Designing a minibinder against bacterial ribose-5-phosphate isomerase

The edge of a beta sheet poses a mixed chemical problem. Its backbone offers hydrogen bonds that need precise alignment, while the surrounding side chains, some greasy and some charged, must be accommodated at the same time. That was the situation at this site on bacterial ribose-5-phosphate isomerase.

The target sequence: MSLGQTLGFFLLETFGIVIGRSGNGEAIAANKVKGIRAAVCMNVEMAKKAREHNDANVLSLGADYVSESEARDIIKTFLETPFSEEERHKRRLEKIVKLEANNL

The starting minibinder, 82 residues long: MLELKVKKYTIQAKVLSIDLENAIATAVIPMPPEYKDIALDTAAKLRREMRKLTGGRVTDNANFIAVIDLDRKLIYFEFTSN

The two are predicted to dock like this:
Amino acid sequence: MSLGQTLGFFLLETFGIVIGRSGNGEAIAANKVKGIRAAVCMNVEMAKKAREHNDANVLSLGADYVSESEARDIIKTFLETPFSEEERHKRRLEKIVKLEANNL
Amino acid sequence: MLELKVKKYTIQAKVLSIDLENAIATAVIPMPPEYKDIALDTAAKLRREMRKLTGGRVTDNANFIAVIDLDRKLIYFEFTSN
């Protein structure tokens, strides 16, 4: 609803950050929006992998599970880490795009 | 406009909407130079201002969404209380 409205404003060259209690509901909801690849990250290594391997464009954080200090590090890592462009990761992304196009 | 002091930056935030019934508030800021480092601090400052503007309906622990628009150099925030 309000989350969907804000994420519906999502454009290419845009990153989203959502913070909820666990981060799961927010990520699930965000992933219903076409073009959004939301990942729940609980540490910097998860954020790096979400970017490098999956070209995630929305970071979801659970306030119940990460400290404010950890969240700062996770956010910075997420926003600074480029997508790796490796073919195996591109193929995985192509499968996701195909699912979105089939209007599931 | 709201003036936010975040670390060494002074950031002007524009309130876009207040929805008292659903406890939702939105605002936009120009993207500060070190936005990656101060995003959480900025959100916390904005959330406190939204609490004031909503008479406490947006709480100090409200969930938030930040949308970082690199093309327009803007960051949108939405705060929602449970």
């Amino acid at each position: 609803m309000s989350l969907g409205q804000t994420l519906g404003f999502f454009l290419l060259e845009t990153f989203g950050i959502v913070i909820g209690r666990s981060g799961n509901g927010e990520a699930i909801a965000a992933n219903k929006v076409k073009g959004i690849r939301a990942a729940v990250c609980m540490n910097v290594e998860m954020a790096k992998k979400a970017r490098e391997h999956n070209d995630a464009n929305v970071l979801s954080l659970g306030a119940d599970y990460v400290s404010e200090s950890e969240a700062r590090d996770i956010i910075k890592t997420f926003l600074e880490t480029p997508f790796s462009e490796e073919e195996r990761h591109k193929r995985r992304l192509e499968k996701i795009v195909k699912l979105e196009a089939n209007n599931l | 406009m709201l003036e936010l002091k975040v670390k060494k930056y002074t950031i002007q935030a524009k309130v876009l909407s207040i929805d008292l019934e659903n406890a939702i508030a939105t605002a936009v800021i120009p993207m500060p130079p070190e936005y990656k480092d101060i995003a959480l601090d900025t959100a916390a400052k904005l959330r406190r201002e939204m609490r004031k503007l909503t008479g406490g309906r947006v709480t100090d622990n409200a969930n938030f969404i930040a949308v970082i628009d690199l093309d327009r150099k803007l960051i949108y925030f939405e705060f929602t209380s449970n």

All the structures and binding effects here came from computation, with nothing measured in an experiment.

In the starting model, the binder's fourth strand paired with the target's backbone at Phe15, Ile17 and Ile19. Its first helix lay against the target helix carrying Arg72, Ile75, Lys76 and Leu79. Each design was made by editing the best binder so far, which I will call the parent sequence.

1. The first edit was Asp71 to Arg, in a binder loop where the aspartate grazed the target's Glu13. The design ranked far better and became the parent sequence. Arginine only brushed target Leu12 and Glu13, and binder Tyr35 lost its packing on target Leu79. The likely benefit was therefore electrostatic, with a positive charge replacing a negative one beside a glutamate.

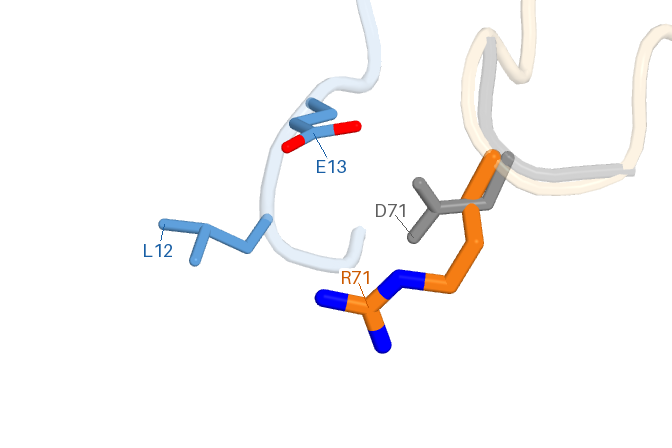
Asp71 to Arg beside target Leu12 and Glu13, with the old side chain gray, the new one orange and target residues blue. Each close-up shows one of several predicted models, with close polar atoms joined by dashes; the text follows the consensus of the predictions, so the two can differ.

2. Next came Asp37 to Gln, Ile68 to Val and Glu78 to Leu. On the target, the aspartate had formed a salt bridge with Lys76, the isoleucine had packed against Phe15, Ile17 and Leu79, and the glutamate had hydrogen-bonded to Thr6. This was a far poorer predicted binder. No reliable pose emerged, and the design could not separate polar losses from hydrophobic ones.

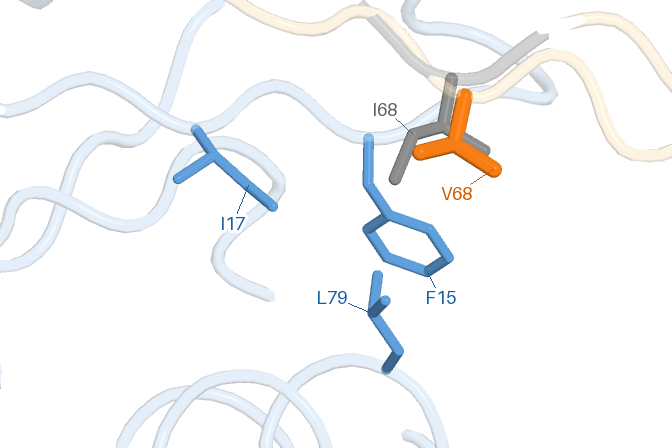
Ile68 to Val, with target Phe15, Ile17 and Leu79.

3. Ile68 to Val was then made alone, shortening the fourth-strand side chain that reached target Phe15, Ile17 and Leu79. It came out far behind in the prediction. Valine kept the backbone hydrogen bond to Phe15 but lost the packing, suggesting that isoleucine's extra carbon was needed to reach this hydrophobic patch.

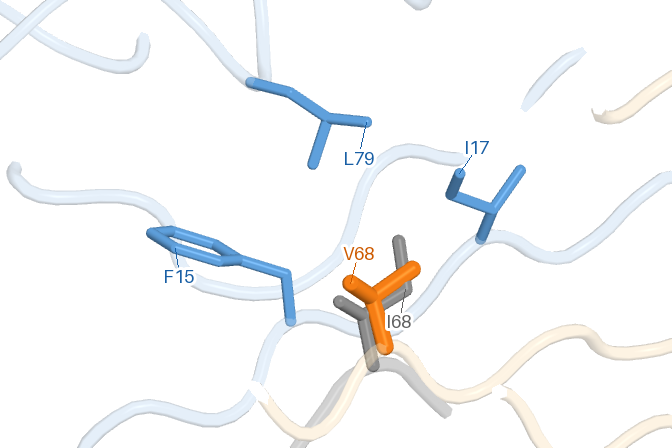
Target Phe15, Ile17 and Leu79 around the Ile68 to Val edit.

4. Lys36 to Pro changed a residue in the binder's first helix that rested against target Leu79 and Glu80. The edit was predicted to impair binding. Proline touched target Lys76 instead. Losing the lysine's contacts may have mattered, as may proline's constraint on the helical backbone.

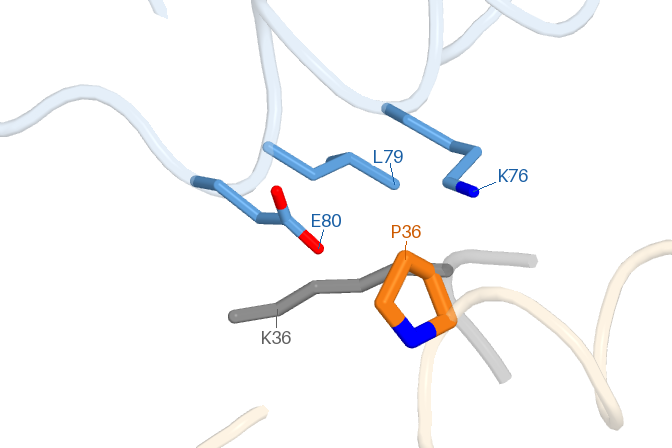
Lys36 to Pro, with target Lys76, Leu79 and Glu80.

5. This design combined Ala66 to Val, Arg71 to Asp and Glu78 to Gln. The alanine had paired with target Ile17 through its backbone, the arginine had skimmed target Leu12 and Glu13, and the glutamate had bonded to target Thr6. It ranked far worse. Valine kept the pairing and glutamine bonded to target Met1 and Thr6, but binder Ile68 came off target Ile17. Returning aspartate to the neighborhood of Glu13 could explain much of the decline.

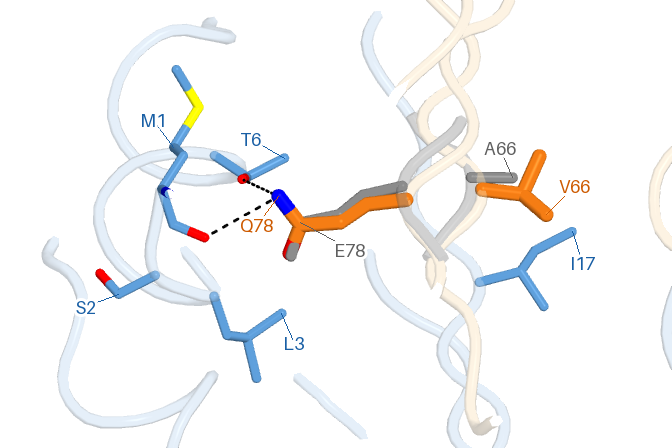
Glu78 to Gln and Ala66 to Val, with target Met1, Thr6 and Ile17.

6. Ala66 to Phe came with Val67 to Met and Glu78 to Tyr. Alanine's backbone partner was target Ile17, valine lay loosely near target Thr6, Leu7, Thr14 and Phe15, and glutamate bonded to Thr6. The combination was expected to hurt greatly. On the target, phenylalanine reached Ile17 and Ile75, methionine met Leu7, Phe10 and Gly16, and tyrosine contacted Met1 and Thr6. However, binder Ile68 and Leu70 both lost packing, so the added bulk may have displaced more useful contacts.

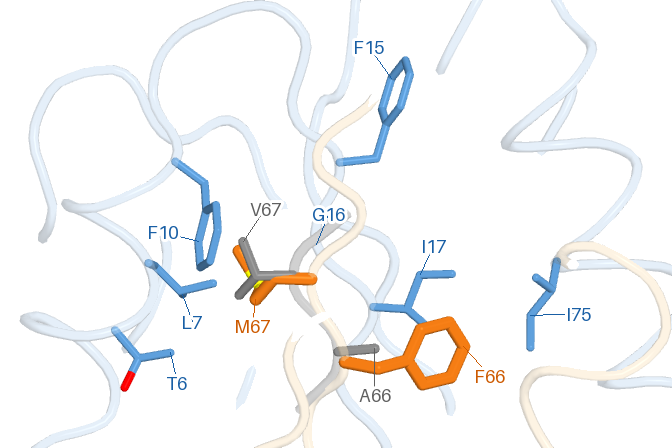
Val67 to Met and Ala66 to Phe, with target Leu7, Phe10, Gly16, Ile17 and Ile75.

7. Phe64 to Ile altered a fourth-strand residue that met target Ile19 through both backbone and side chain. The prediction put this design far ahead, and it became the parent sequence. Isoleucine made the same contacts, so those did not explain the gain. Perhaps a smaller aliphatic side chain fitted more comfortably than the ring.

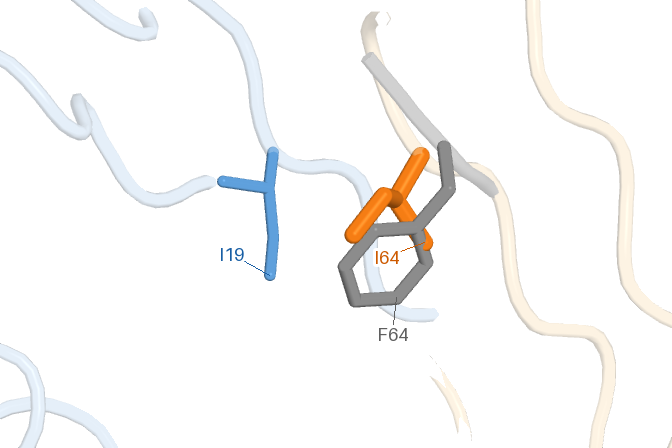
Phe64 to Ile beside target Ile19.

8. Glu78 to Lys reversed a charge on the binder's fifth strand, where glutamate hydrogen-bonded to target Thr6. The ranking hardly moved, and the parent sequence stayed. Lysine only grazed target Met1, while binder Tyr35, Val67 and Arg71 gained packing. Either the hydrogen bond was worth little or those gains offset its loss.

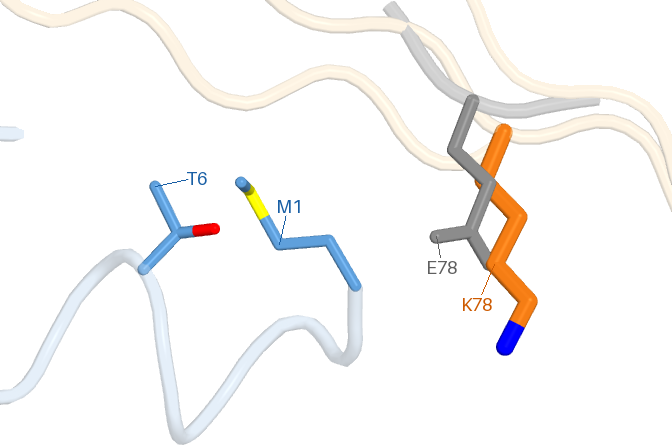
Glu78 to Lys, with target Met1 and Thr6.

9. Ala66 to Trp placed a large ring where alanine had offered only backbone pairing with target Ile17. The result was a much poorer predicted binder. Tryptophan kept that pairing and lay against target Ile17, Ile19 and Ile75. Those contacts looked attractive, but the ring was probably too large to fit without strain.

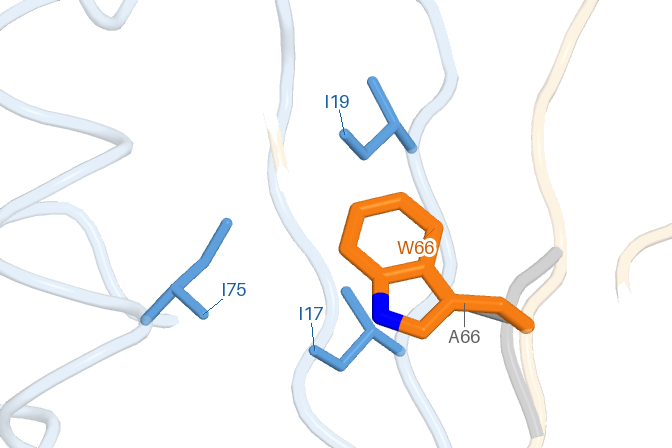
Ala66 to Trp, with target Ile17, Ile19 and Ile75.

10. Lys36 to Gly, Asp37 to Asn and Asp69 to Met were made together. Their predecessors had, respectively, leaned on target Leu79, formed a salt bridge with target Lys76, and brushed target Phe10, Glu13 and Thr14. The design ranked far worse and could not be placed with confidence. A more flexible helix and a missing salt bridge were plausible causes, though neither was isolated.

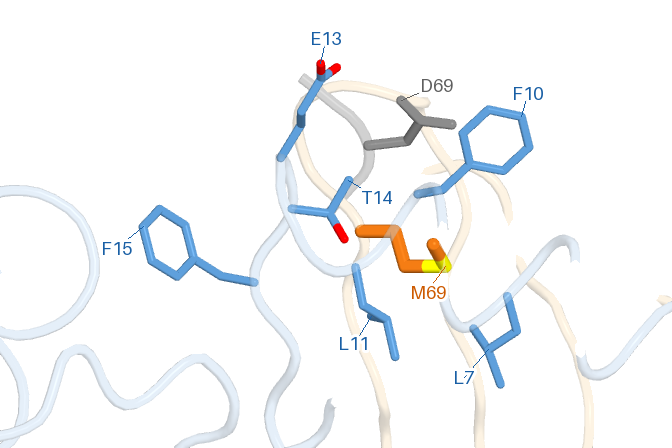
Asp69 to Met, with target residues including Phe10, Glu13 and Thr14.

11. Ala66 to Gln put a polar side chain on the binder residue paired with target Ile17. This was predicted to impair binding severely. The backbone bond survived, but glutamine added no packing of its own. Its amide was probably ill suited to hydrophobic surroundings, where shedding water would bring little in return.

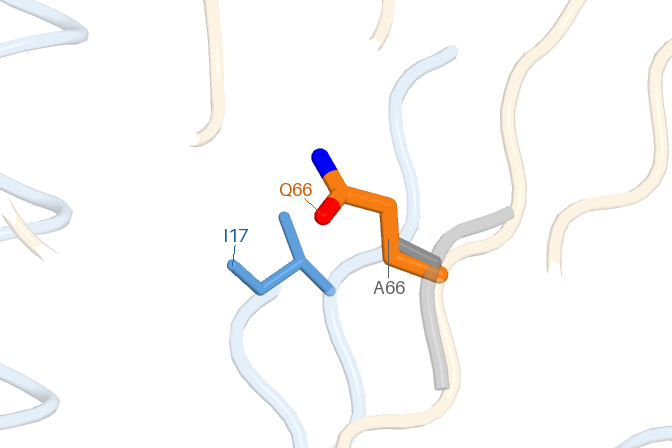
Ala66 to Gln beside target Ile17.

12. Asn61 to Gln lengthened a binder loop residue whose backbone hydrogen-bonded to target Arg21. Predicted binding was essentially unchanged, and the edit was not kept. Glutamine had no lasting contact with the target, which suggested that this loop interaction contributed little.

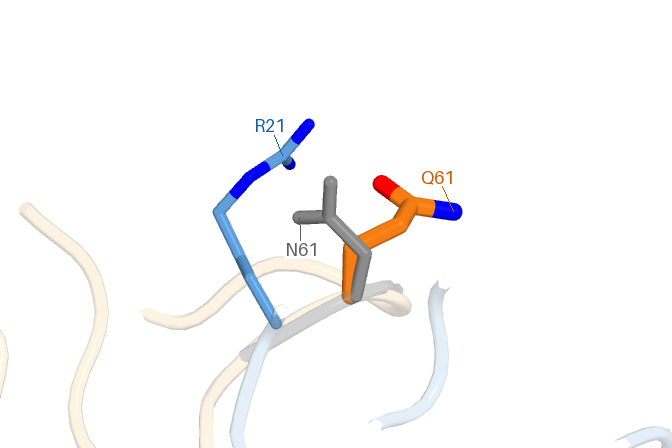
Asn61 to Gln, with target Arg21.

13. Tyr76 to Met replaced a fifth-strand ring that rested on target Phe10. The design ranked about level with the parent sequence, which was retained. Methionine made only glancing contact with target Thr6, so the aromatic packing appeared dispensable.

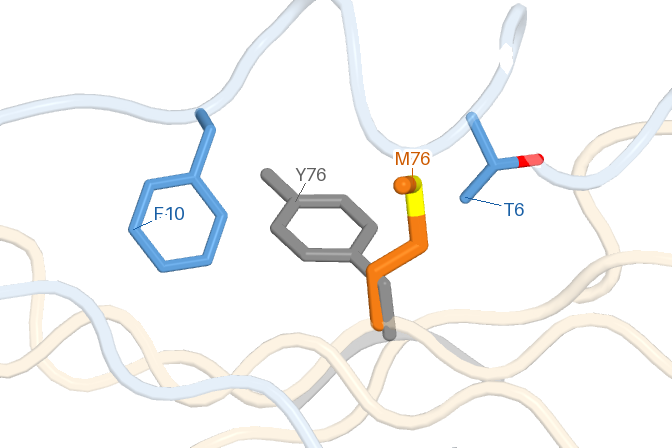
Tyr76 to Met, with target Thr6 and Phe10.

14. Ala44 to Leu, in the first helix, accompanied Ile65 to Val and Ala66 to Ile in the fourth strand. Ala44 had no steady partner, Ile65 touched target Leu3 and Val18, and Ala66 paired with target Ile17. Together the edits were predicted to improve binding, and all entered the parent sequence. On the target, leucine reached Glu68, valine kept Val18, and the new isoleucine added packing against Ile17, although binder Glu78 lost its bond to target Thr6. Moderate hydrophobic growth may have filled spare room, but no single edit could be credited.

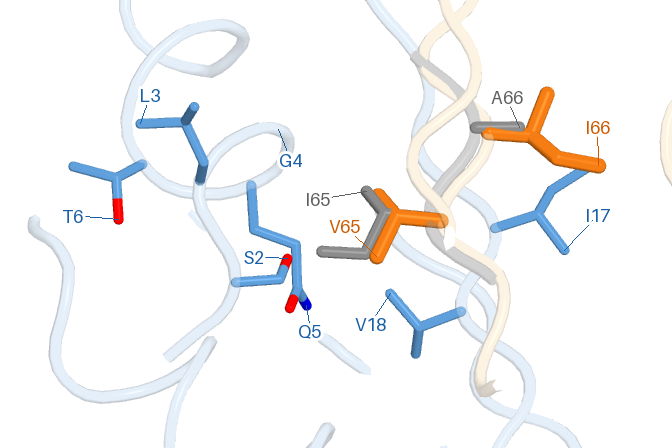
Ile65 to Val and Ala66 to Ile, with target residues including Leu3, Ile17 and Val18.

15. The next edits were Asp41 to Tyr, Asn63 to Ile and Asp69 to Arg. Asp41 had formed a salt bridge with target Arg72, Asn63 had skimmed target Ile19, Gly20, Arg21 and Glu26, and Asp69 had grazed target Glu13 and Thr14. The design fell far behind in the prediction, without a trustworthy pose. Removing the salt bridge was one possible cause, but the strand edits could also have contributed.

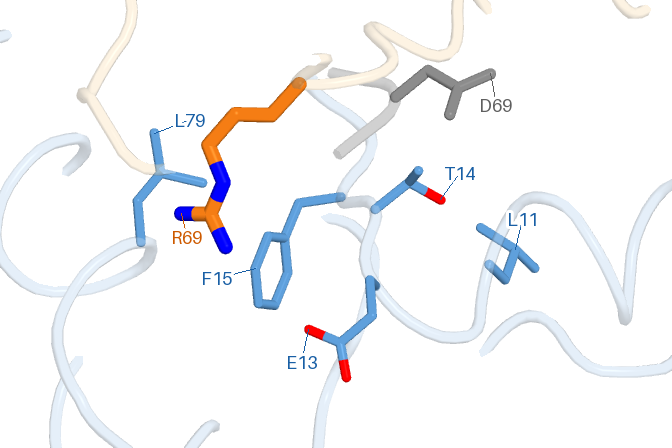
Asp69 to Arg, with target residues including Glu13, Thr14 and Phe15.

16. Leu44 to Phe enlarged the binder helix residue lying against target Glu68. It was expected neither to help nor to hurt appreciably, and leucine stayed. The ring touched the same glutamate, and binder Lys7 no longer sat near the like charge of target Arg72. This position seemed to tolerate extra bulk without rewarding it.

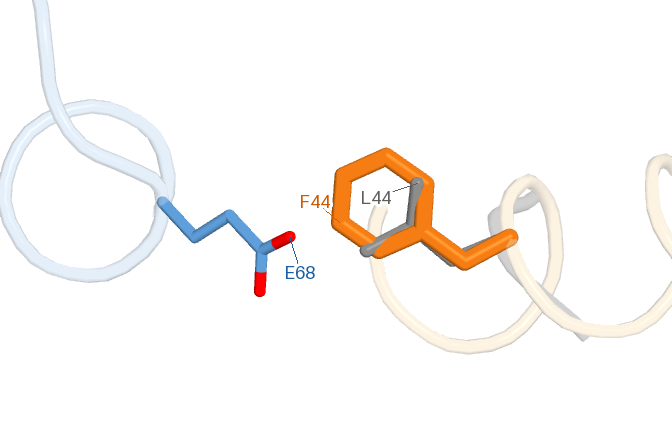
Leu44 to Phe beside target Glu68.

17. Leu40 to Ile was combined with Ile66 to Lys and Glu78 to Tyr. On the target, the leucine had nestled against Ala71, Arg72 and Ile75, the isoleucine against Ile17, and the glutamate against Ser2 and the backbone of Leu3. This design ranked far worse, and its placement was uncertain. A lysine charge in the hydrophobic surroundings of position 66 was a reasonable suspect, though it was never tested alone.

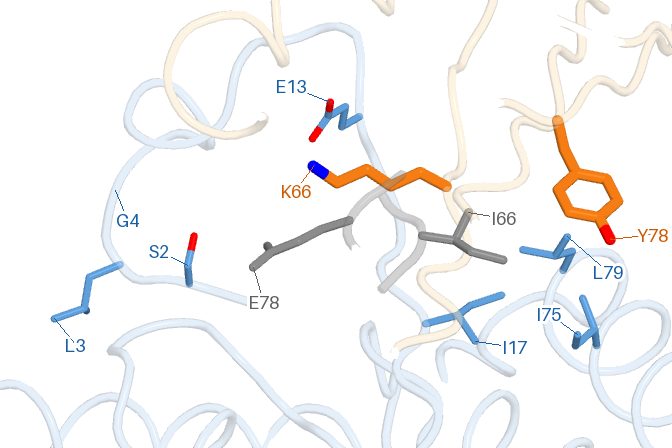
Ile66 to Lys and Glu78 to Tyr, with target residues including Ser2, Leu3, Ile17 and Ile75.

18. Ile64 to Leu came with Tyr76 to Glu and Glu78 to Gln. Ile64 had engaged target Ile19, Tyr76 by now had no stable contact, and Glu78 had met target Ser2 and Leu3. The prediction showed little difference, so the parent sequence stood. Leucine preserved the Ile19 contacts, Glu76 found no steady partner, and glutamine bonded to the backbone of target Met1. Either aliphatic residue apparently served at position 64, unless the edits masked one another.

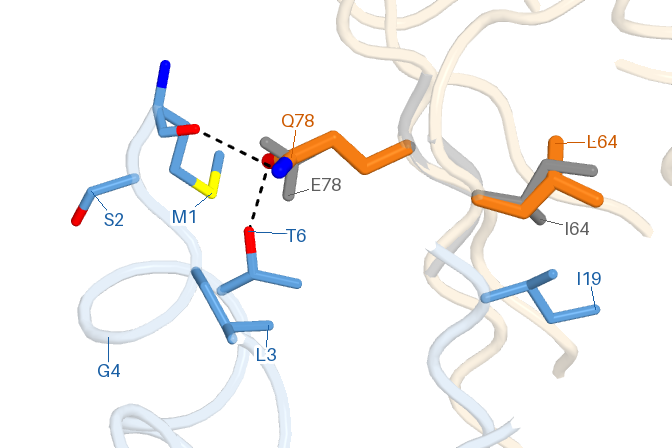
Ile64 to Leu and Glu78 to Gln, with target Met1, Ser2, Leu3 and Ile19.

19. Leu40 to Lys, Leu70 to Phe and Arg71 to Pro changed both helix and loop. Leu40 had touched target Ala71, Arg72 and Ile75. Leu70 had paired with the backbone of target Glu13 and reached target Phe15, while Arg71 rested on Glu13. The edits were expected to hurt badly, and no dependable pose was found. A charge at a packing position, a bulkier and stiffer loop, or the missing arginine could each have been responsible.

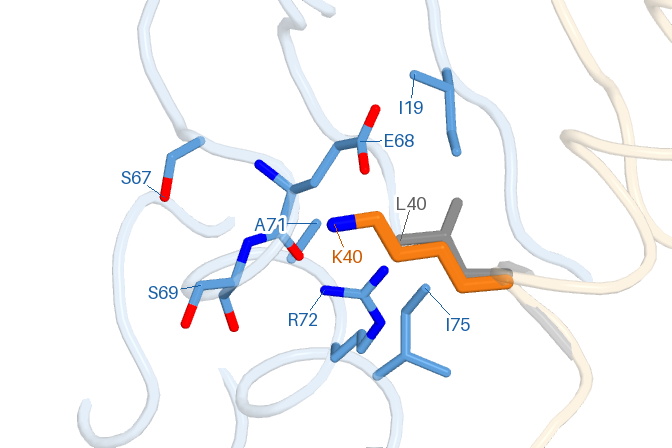
Leu40 to Lys, laid onto the pose of the parent sequence, with target residues including Ala71, Arg72 and Ile75.

The best overall was design 14, which ranked far better than the start and had a confidently predicted interface. It carried Ala44 to Leu, Phe64 to Ile, Ile65 to Val, Ala66 to Ile and Asp71 to Arg.

Its sequence: MLELKVKKYTIQAKVLSIDLENAIATAVIPMPPEYKDIALDTALKLRREMRKLTGGRVTDNANIVIVIDLRRKLIYFEFTSN

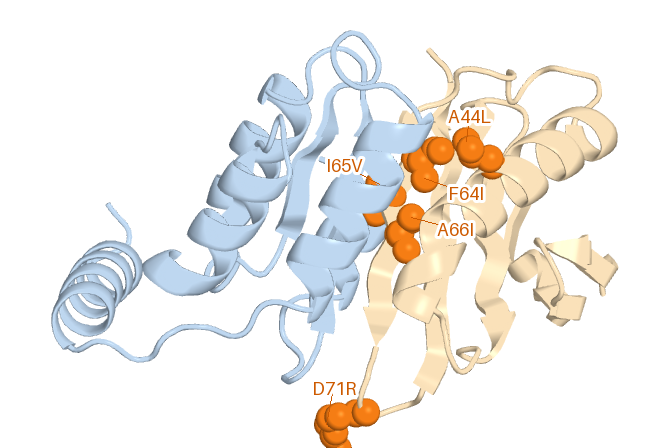
The whole final complex, with the target pale blue, the binder pale orange and side chains that differ from the start as orange spheres.

So what did this target want from a binder? The predictions favored backbone pairing from binder positions 64, 66, 68 and 70 to target Ile19, Ile17, Phe15 and Glu13, supported by aliphatic side chains of suitable size. That meant isoleucine, or probably leucine, over phenylalanine at 64, and isoleucine over valine at 68. Position 66 accepted alanine or, with accompanying edits, isoleucine. In the loop, Leu70 covered target Phe15, and arginine was strongly preferred to aspartate at 71.

On the binder helix, the best model kept Lys36 against target Leu79, leucines at 40 and 44 for packing, and Asp37 and Asp41 opposite target Lys76 and Arg72, although positions 37, 40 and 41 were only edited in combinations. Binder positions 44, 61, 76 and 78 tolerated the single edits tried. The predictions argued against proline at 36, a shortened side chain at 68, a negative charge at 71, and large aromatic or polar side chains at 66.